The starting design is an 86-residue helical minibinder set against pyruvate kinase from Clostridium, whose sequence here may cover just one domain. All structures and binding outcomes below come from computation, not measurement.

Target: MRIIIDRFEDDMAICEKEDRSTIEIEKNKIPIGAKEGTILIVHNDKIVIDKKSTDNKKYKIESLLKDLFS

Starting design: SKFSPAEIARRRKRIKEIRKELVKDLVKILIKKGTAEEKFRNIKKSKRVQKLLKEFREAQKGLPDEMSAEFIDERIKAVLEKLEKQ

Folding the sequences together gives this model.
Amino acid sequence: MRIIIDRFEDDMAICEKEDRSTIEIEKNKIPIGAKEGTILIVHNDKIVIDKKSTDNKKYKIESLLKDLFS
Amino acid sequence: SKFSPAEIARRRKRIKEIRKELVKDLVKILIKKGTAEEKFRNIKKSKRVQKLLKEFREAQKGLPDEMSAEFIDERIKAVLEKLEKQ
């Protein structure tokens, strides 16, 4: 299951699933380096950063911004 | 323009540096969930983005490709609409 971190509140990461529903995950279960906008893969009790999907989303946004300020 | 070639080069370098920081900060806003309207509102509320936009426009002042604040807003809205369709 893929989710994206929307924000952190107290000791929880507020995440959004692909169907746009919310899931809350304790911060202590969030991989080191994950921040707002990070895409996570959740499988059983393991949560890992989907670095490729996260970087792809950032790259797409950067490309849309490419000549905005030129 | 009354700027020397060396002065123009220094201004262009500074503009490029400001643009890099703007893109970085805009990515942080745009990567989150939300409608185009919510994202635009968050861009306008971001003190850091607004400071960088002001610095960008000041660095461009007097150059032939100077952008107005209104033109920049229109370009941002166009990006947000493209992003929402994906």
């Amino acid at each position: 299951m893929r989710i994206i971190i929307d924000r952190f509140e107290d000791d929880m990461a507020i995440c959004e699933k692909e169907d746009r529903s919310t899931i809350e995950i304790e911060k202590n279960k969030i991989p080191i380096g994950a921040k707002e906008g990070t895409i996570l893969i959740v499988h059983n009790d393991k949560i890992v950063i989907d670095k490729k999907s996260t970087d792809n989303k950032k790259y797409k946004i950067e490309s849309l911004l490419k000549d905005l300020f030129s | 323009s009354k700027f020397s070639p060396a002065e123009i080069a220094r201004r262009r370098k500074r503009i490029k540096e400001i643009r890099k920081e703007l893109v970085k900060d805009l990515v942080k806003i745009l990567i989150k969930k939300g409608t185009a309207e919510e994202k635009f509102r968050n861009i306008k509320k971001s003190k850091r983005v607004q400071k960088l936009l002001k610095e960008f426009r000041e660095a461009q002042k007097g150059l032939p490709d100077e952008m107005s604040a209104e033109f920049i807003d229109e370009r941002i809205k166009a990006v947000l609409e493209k992003l929402e369709k994906q």

Binder helices 1 and 4 lie along the target's hydrophobic I61, L64, L65 and L68, while helices 1 and 3 gather around target F69. The loop after helix 1 reaches the target's acidic E16 and E36. Each mutant alters the binder and is compared with the working design, the best so far.

## Mutant 1

Binder K33 forms a salt bridge with target E16, and binder L83 touches target I61 and L64. Does the K33R/L83F mutant bind less well than the starting design?

Prediction: No, about as well. R33 keeps the bridge and adds target I4, E18 and the K17 backbone, while F83 keeps leucine's partners. The extra contacts bring no evident net gain, so the starting design stays.

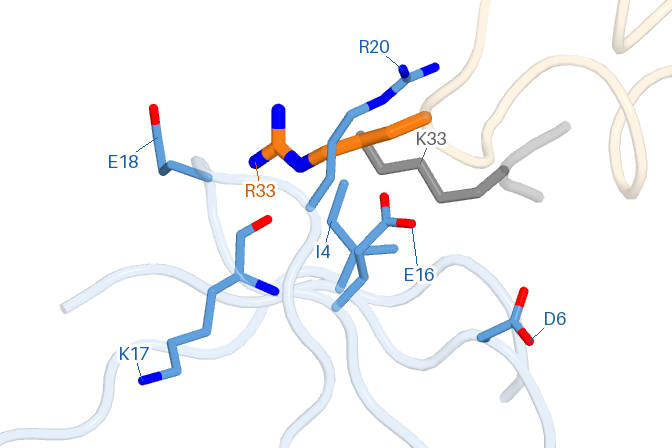
K33R, with the old side chain gray, the new one orange, and target residues including I4, E16 and E18 blue. Each close-up shows one of several predicted models, with close polar atoms joined by dashes; the discussion ignores those that don't recur across predictions.

## Mutant 2

Binder L26 rests against target L65 and F69, and binder K33 pairs with target E16. Would L26I with K33Q improve the design?

Prediction: No, it is a lateral change. I26 keeps both partners, and Q33 touches target I4 and hydrogen-bonds to E16. A positive charge at position 33 seems dispensable.

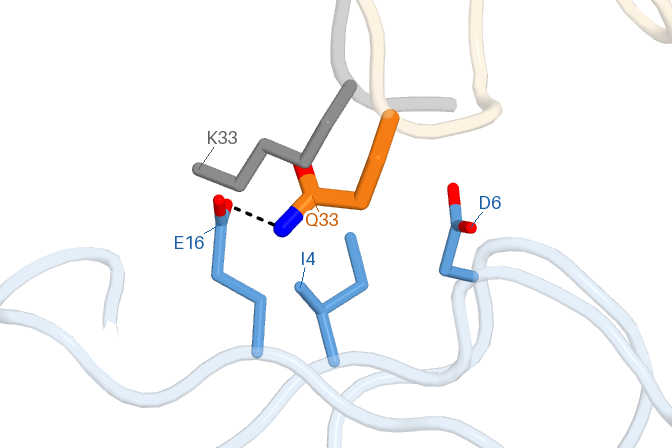
K33Q beside target I4, D6 and E16.

## Mutant 3

K33P removes the binder lysine paired with target E16. Is the result a worse binder?

Prediction: No, it binds far better and becomes the working design. P33 lies against target I4, I5, D6 and E16. Proline's ring restricts the backbone, which may hold the loop in a shape that fits these strands.

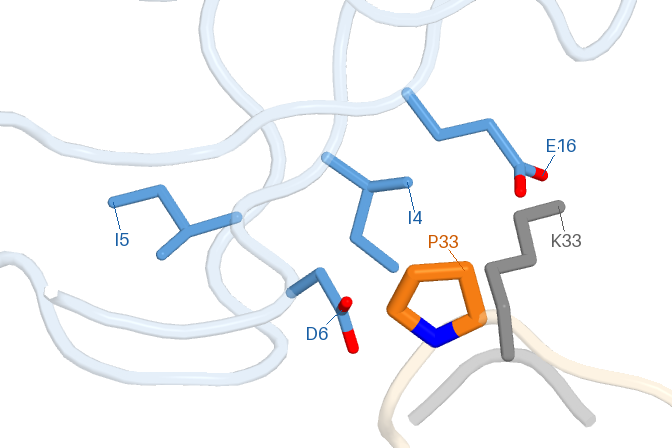
K33P beside target I4, I5, D6 and E16.

## Mutant 4

R19, in binder helix 1, leans on target F69. Does R19E weaken binding?

Prediction: No, binding is about the same, and the mutation is set aside. E19 still touches target F69, suggesting that the side chain's carbon stem matters more than its charge.

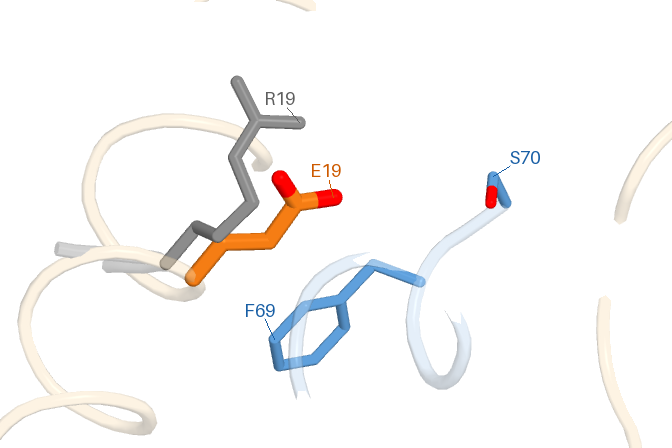
R19E near target F69 and S70.

## Mutant 5

Binder I31 meets target G37, K57, K58 and I61; binder P33 sits on the strands, and binder F56 on target F69. Would I31M, P33L and F56L be an improvement?

Prediction: No, a large setback. M31 and L56 retain those partners, but L33 loses target I5 and D6, and binder L30 loses target L65. Giving up proline is a plausible cause, though the mutations cannot be separated here.

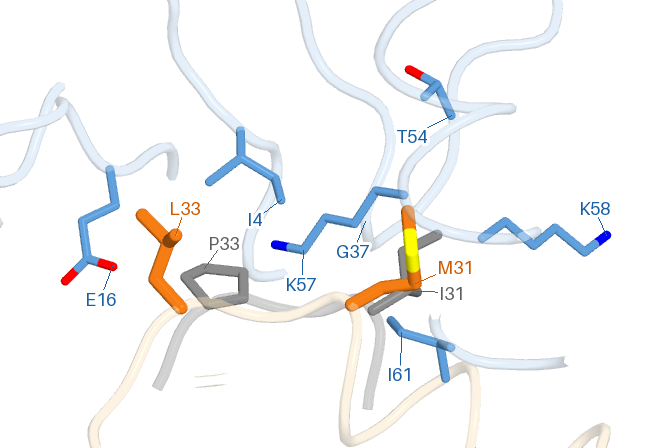
I31M and P33L with target I4, E16, G37, K57 and I61.

## Mutant 6

Binder K32 bridges to target E36, while R75 in binder helix 4 touches target L68 and hydrogen-bonds to the D67 backbone. Is the binder worse after K32P and R75L?

Prediction: Yes, far worse. No reliable bound arrangement emerges. Neither new side chain can make the old polar interactions, and either loss could matter.

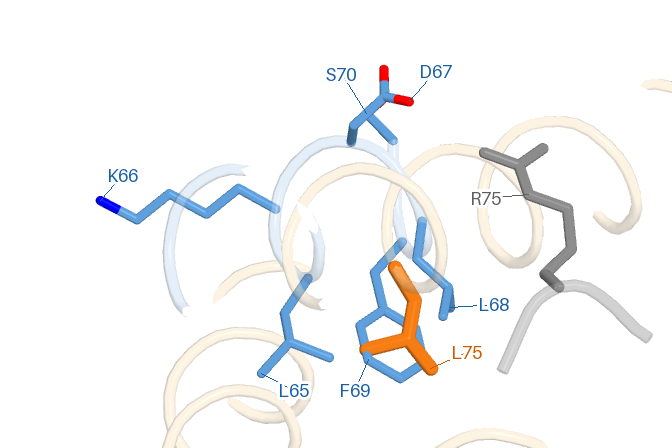
R75L laid onto the earlier design's pose, near target D67, L68 and S70.

## Mutant 7

In binder helix 1, K16 makes no lasting target contact, while I31 touches target G37, K57, K58 and I61. Does the K16A/I31M mutant bind less well than the working design?

Prediction: No, it binds better, and both mutations carry forward. M31 keeps a backbone hydrogen bond to target K57 and also reaches T54; A16 has no steady partner. Methionine's flexible length may fit better, or alanine may stabilize the helix.

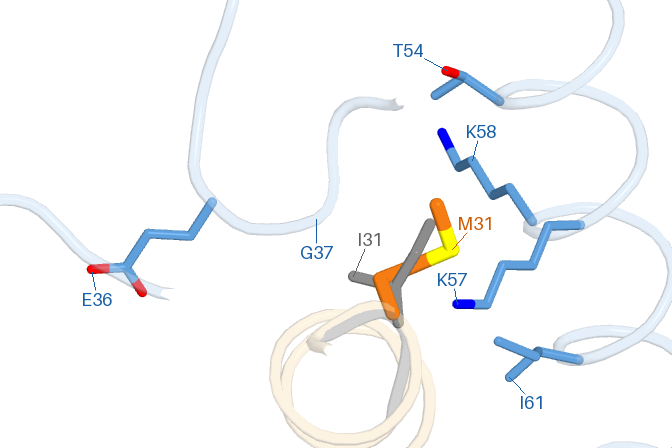
I31M among target G37, T54, K57, K58 and I61.

## Mutant 8

Binder P33 touches target I4, D6 and E16, and binder R75 hydrogen-bonds to the target backbone at D67 and L68. Would adopting P33R and R75H help?

Prediction: No, it is a major step back. R33 loses target D6, and H75 touches target L68 without either hydrogen bond. A looser loop and histidine's shorter reach could both contribute.

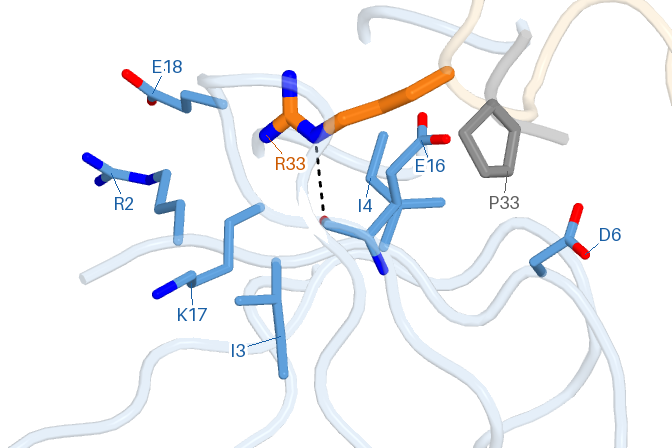
P33R near target I4, D6 and E16.

## Mutant 9

Binder L30 touches target I61 and L65, binder M31 sits between target G37 and I61, and binder P33 covers the strands. Do L30W, M31E and P33K make a worse binder?

Prediction: Yes, much worse. The binder cannot be placed with confidence. Crowding by tryptophan, burial of glutamate and loss of proline are all possible causes.

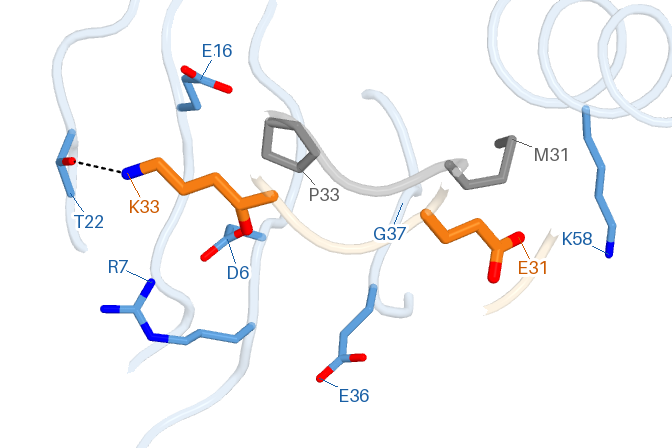
M31E and P33K with target D6, E16, E36, G37 and K58.

## Mutant 10

Binder K32 touches target D6 and bridges to E36; F56, in binder helix 3, meets target F69. Does the K32Y/F56I mutant bind less well?

Prediction: Yes, far less well. Y32 touches target E36 without a salt bridge. I56 still meets target F69, but binder L26 no longer does. The lost charge pair or a poorer hydrophobic fit may be responsible.

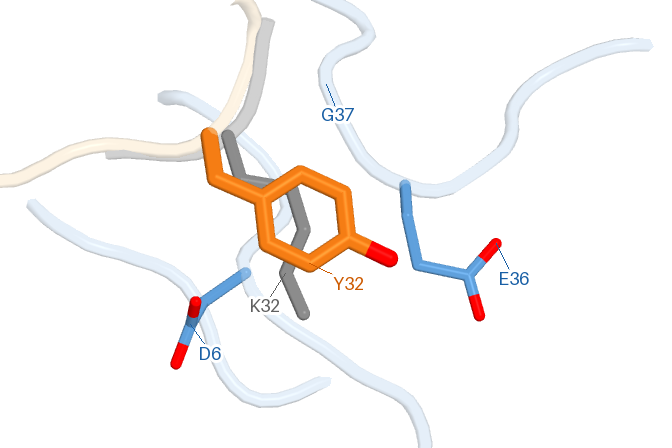
K32Y beside target D6, E36 and G37.

## Mutant 11

Binder P33 rests on target I4, D6 and E16. Would P33H improve on the working design?

Prediction: No, it is a severe setback. H33 hydrogen-bonds to target E16 and K17 but leaves D6, and binder K32 loses its bridge to target E36. New hydrogen bonds apparently cannot replace the loop shape that proline supports.

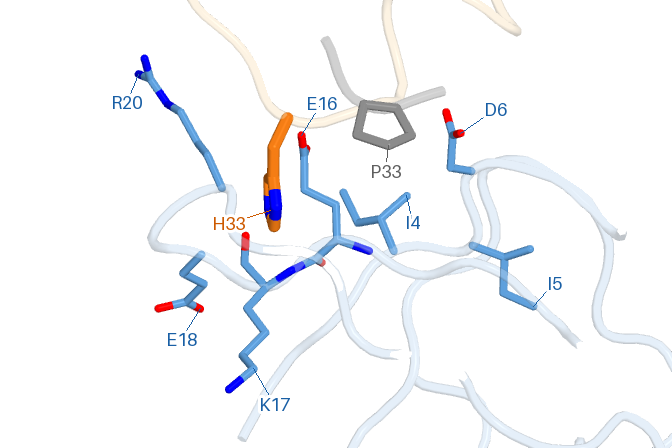
P33H near target I4, D6, E16, K17 and E18.

## Mutant 12

Binder M31 nestles by target T54 and I61, binder R75 bonds to the target backbone, and binder V79 touches target L64 and L68. Is binding worse after M31D, R75L and V79W?

Prediction: Yes, by a wide margin, and the complex is too uncertain to assign contacts. A buried charge, lost hydrogen bonds or excess bulk could each explain it.

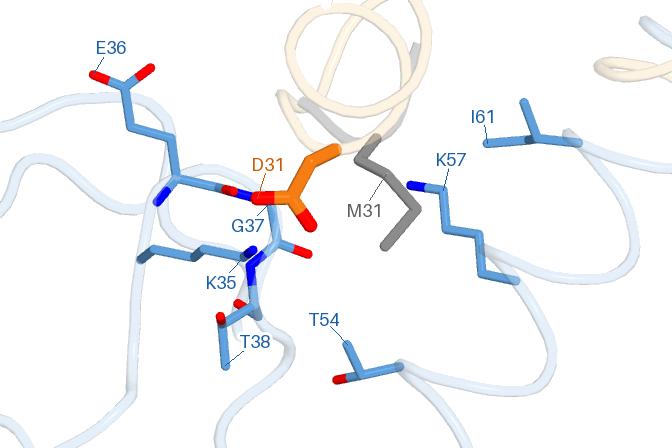
M31D laid onto the earlier design's pose, near target G37, T54, K57 and I61.

## Mutant 13

Binder V23 touches target E62 and L65, while binder M31 and P33 contact the target's helix and strands, respectively. Does the V23R/M31Y/P33Y mutant bind less well?

Prediction: Yes, much less well. R23 keeps only target L65, Y31 loses target T54, and Y33 loses target D6. Binder K32 also gives up its salt bridge, as with P33H, so a disturbed loop is one likely factor.

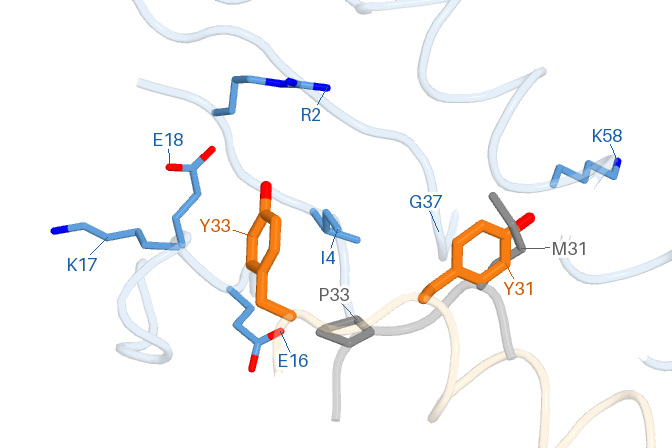
M31Y and P33Y with target I4, E16, G37 and K58.

## Mutant 14

Binder R19 and L22 touch target F69, with R19 also bonding to its backbone; binder V23 touches target E62 and L65. Would R19E, L22I and V23K improve the design?

Prediction: Yes, an improvement, and all three join the working design. E19 and I22 stay against target F69. K23 touches target L65 and F69 and hydrogen-bonds to the L65 and K66 backbone, perhaps capping the end of that helix. R19E alone is neutral in mutant 4, which points toward the other mutations without isolating either.

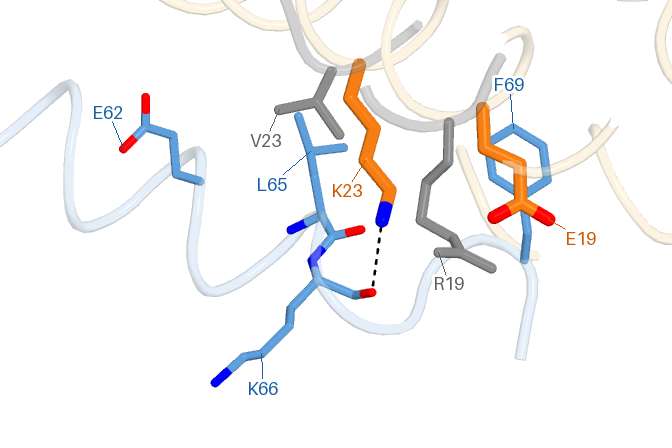
V23K and R19E beside target E62, L65, K66 and F69.

## Mutant 15

Binder L30 and M31 both touch target I61, and binder F56 touches target F69. Is the binder worse after L30D, M31Y and F56L?

Prediction: Yes, far worse, with no dependable placement on the target. Aspartate facing a hydrophobic surface is probably costly, though the other mutations may contribute.

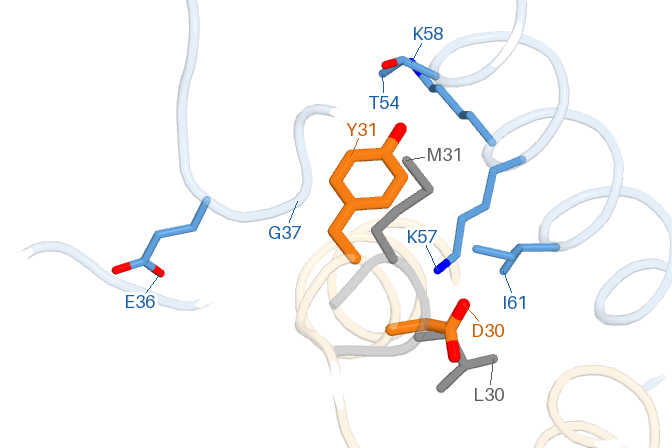
M31Y and L30D with target G37, T54, K57, K58 and I61.

## Mutant 16

Binder P33 still lies on target I4, D6 and E16. Does P33R alone weaken binding?

Prediction: Yes, greatly. R33 gains a salt bridge to target E16 and a hydrogen bond to its backbone, but loses D6. Shape seems to outweigh charge pairing here, and this mutation could suffice to explain mutant 8.

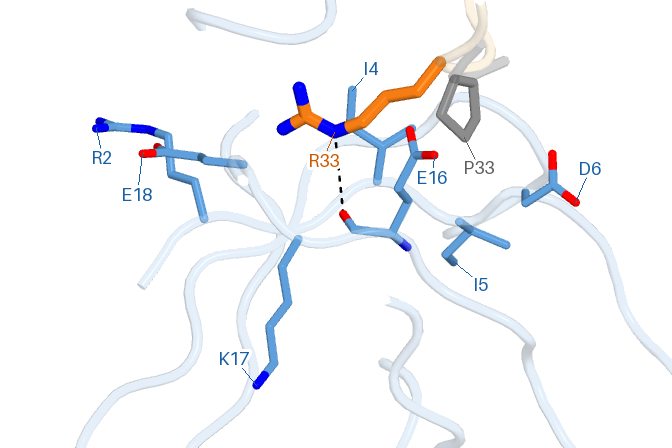
P33R beside target I4, I5, D6 and E16.

## Mutant 17

Binder L30 touches target I61, and binder L83 touches target I61 and L64. Would switching to L30M and L83Y be an improvement?

Prediction: No, a sideways move, so the working design stands. M30 adds target L65, and Y83 adds target K57 and K60. Both sites seem to tolerate these largely nonpolar replacements.

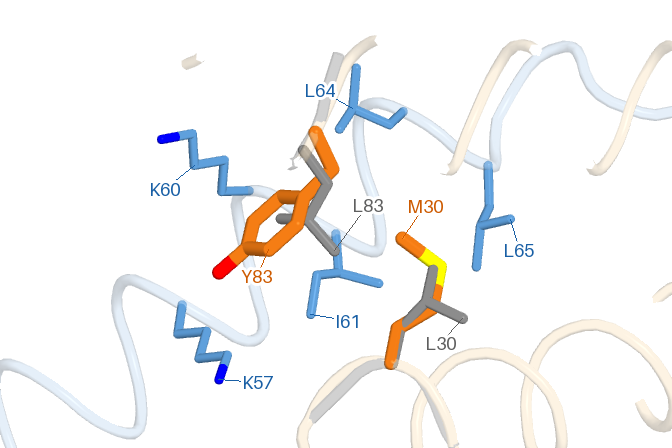
L83Y and L30M with target K57, K60, I61, L64 and L65.

## What the predictions favor

Mutant 14 is the best overall, predicted to bind far better than the starting design. It carries K16A, R19E, L22I, V23K, I31M and K33P, and its interface is modelled with confidence.

Final design: SKFSPAEIARRRKRIAEIEKEIKKDLVKILMKPGTAEEKFRNIKKSKRVQKLLKEFREAQKGLPDEMSAEFIDERIKAVLEKLEKQ

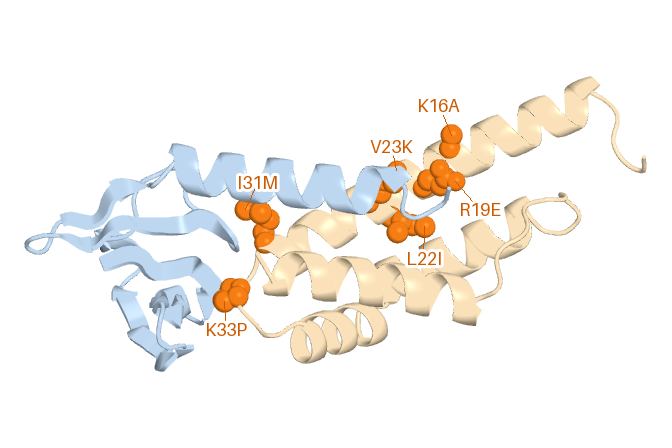
The final complex, with the target pale blue, the binder pale orange and side chains that differ from the start as orange spheres.

The predictions favor a hydrophobic face over target I61, L64, L65 and L68, supplied by binder L26, V27, L30, I76, V79 and L83. Binder I22, L53, F56 and M67 extend it around target F69.

The clearest preference is for proline at binder position 33, against the target's strands. Beside it, the favored designs keep lysine at 32 for target E36 and a flexible, nonpolar methionine at 31. Long hydrogen-bond donors, binder K23 and R75, engage the backbone where the target's helix ends. Support for these four residues comes only from combined mutations.

Binder position 19 accepts either charge, and 83 accepts aromatic rings. The predictions argue against replacing P33, even for extra polar contacts. Less directly, they disfavor acidic residues at binder positions 30 and 31, a smaller side chain at 56, and the loss of K32 or R75.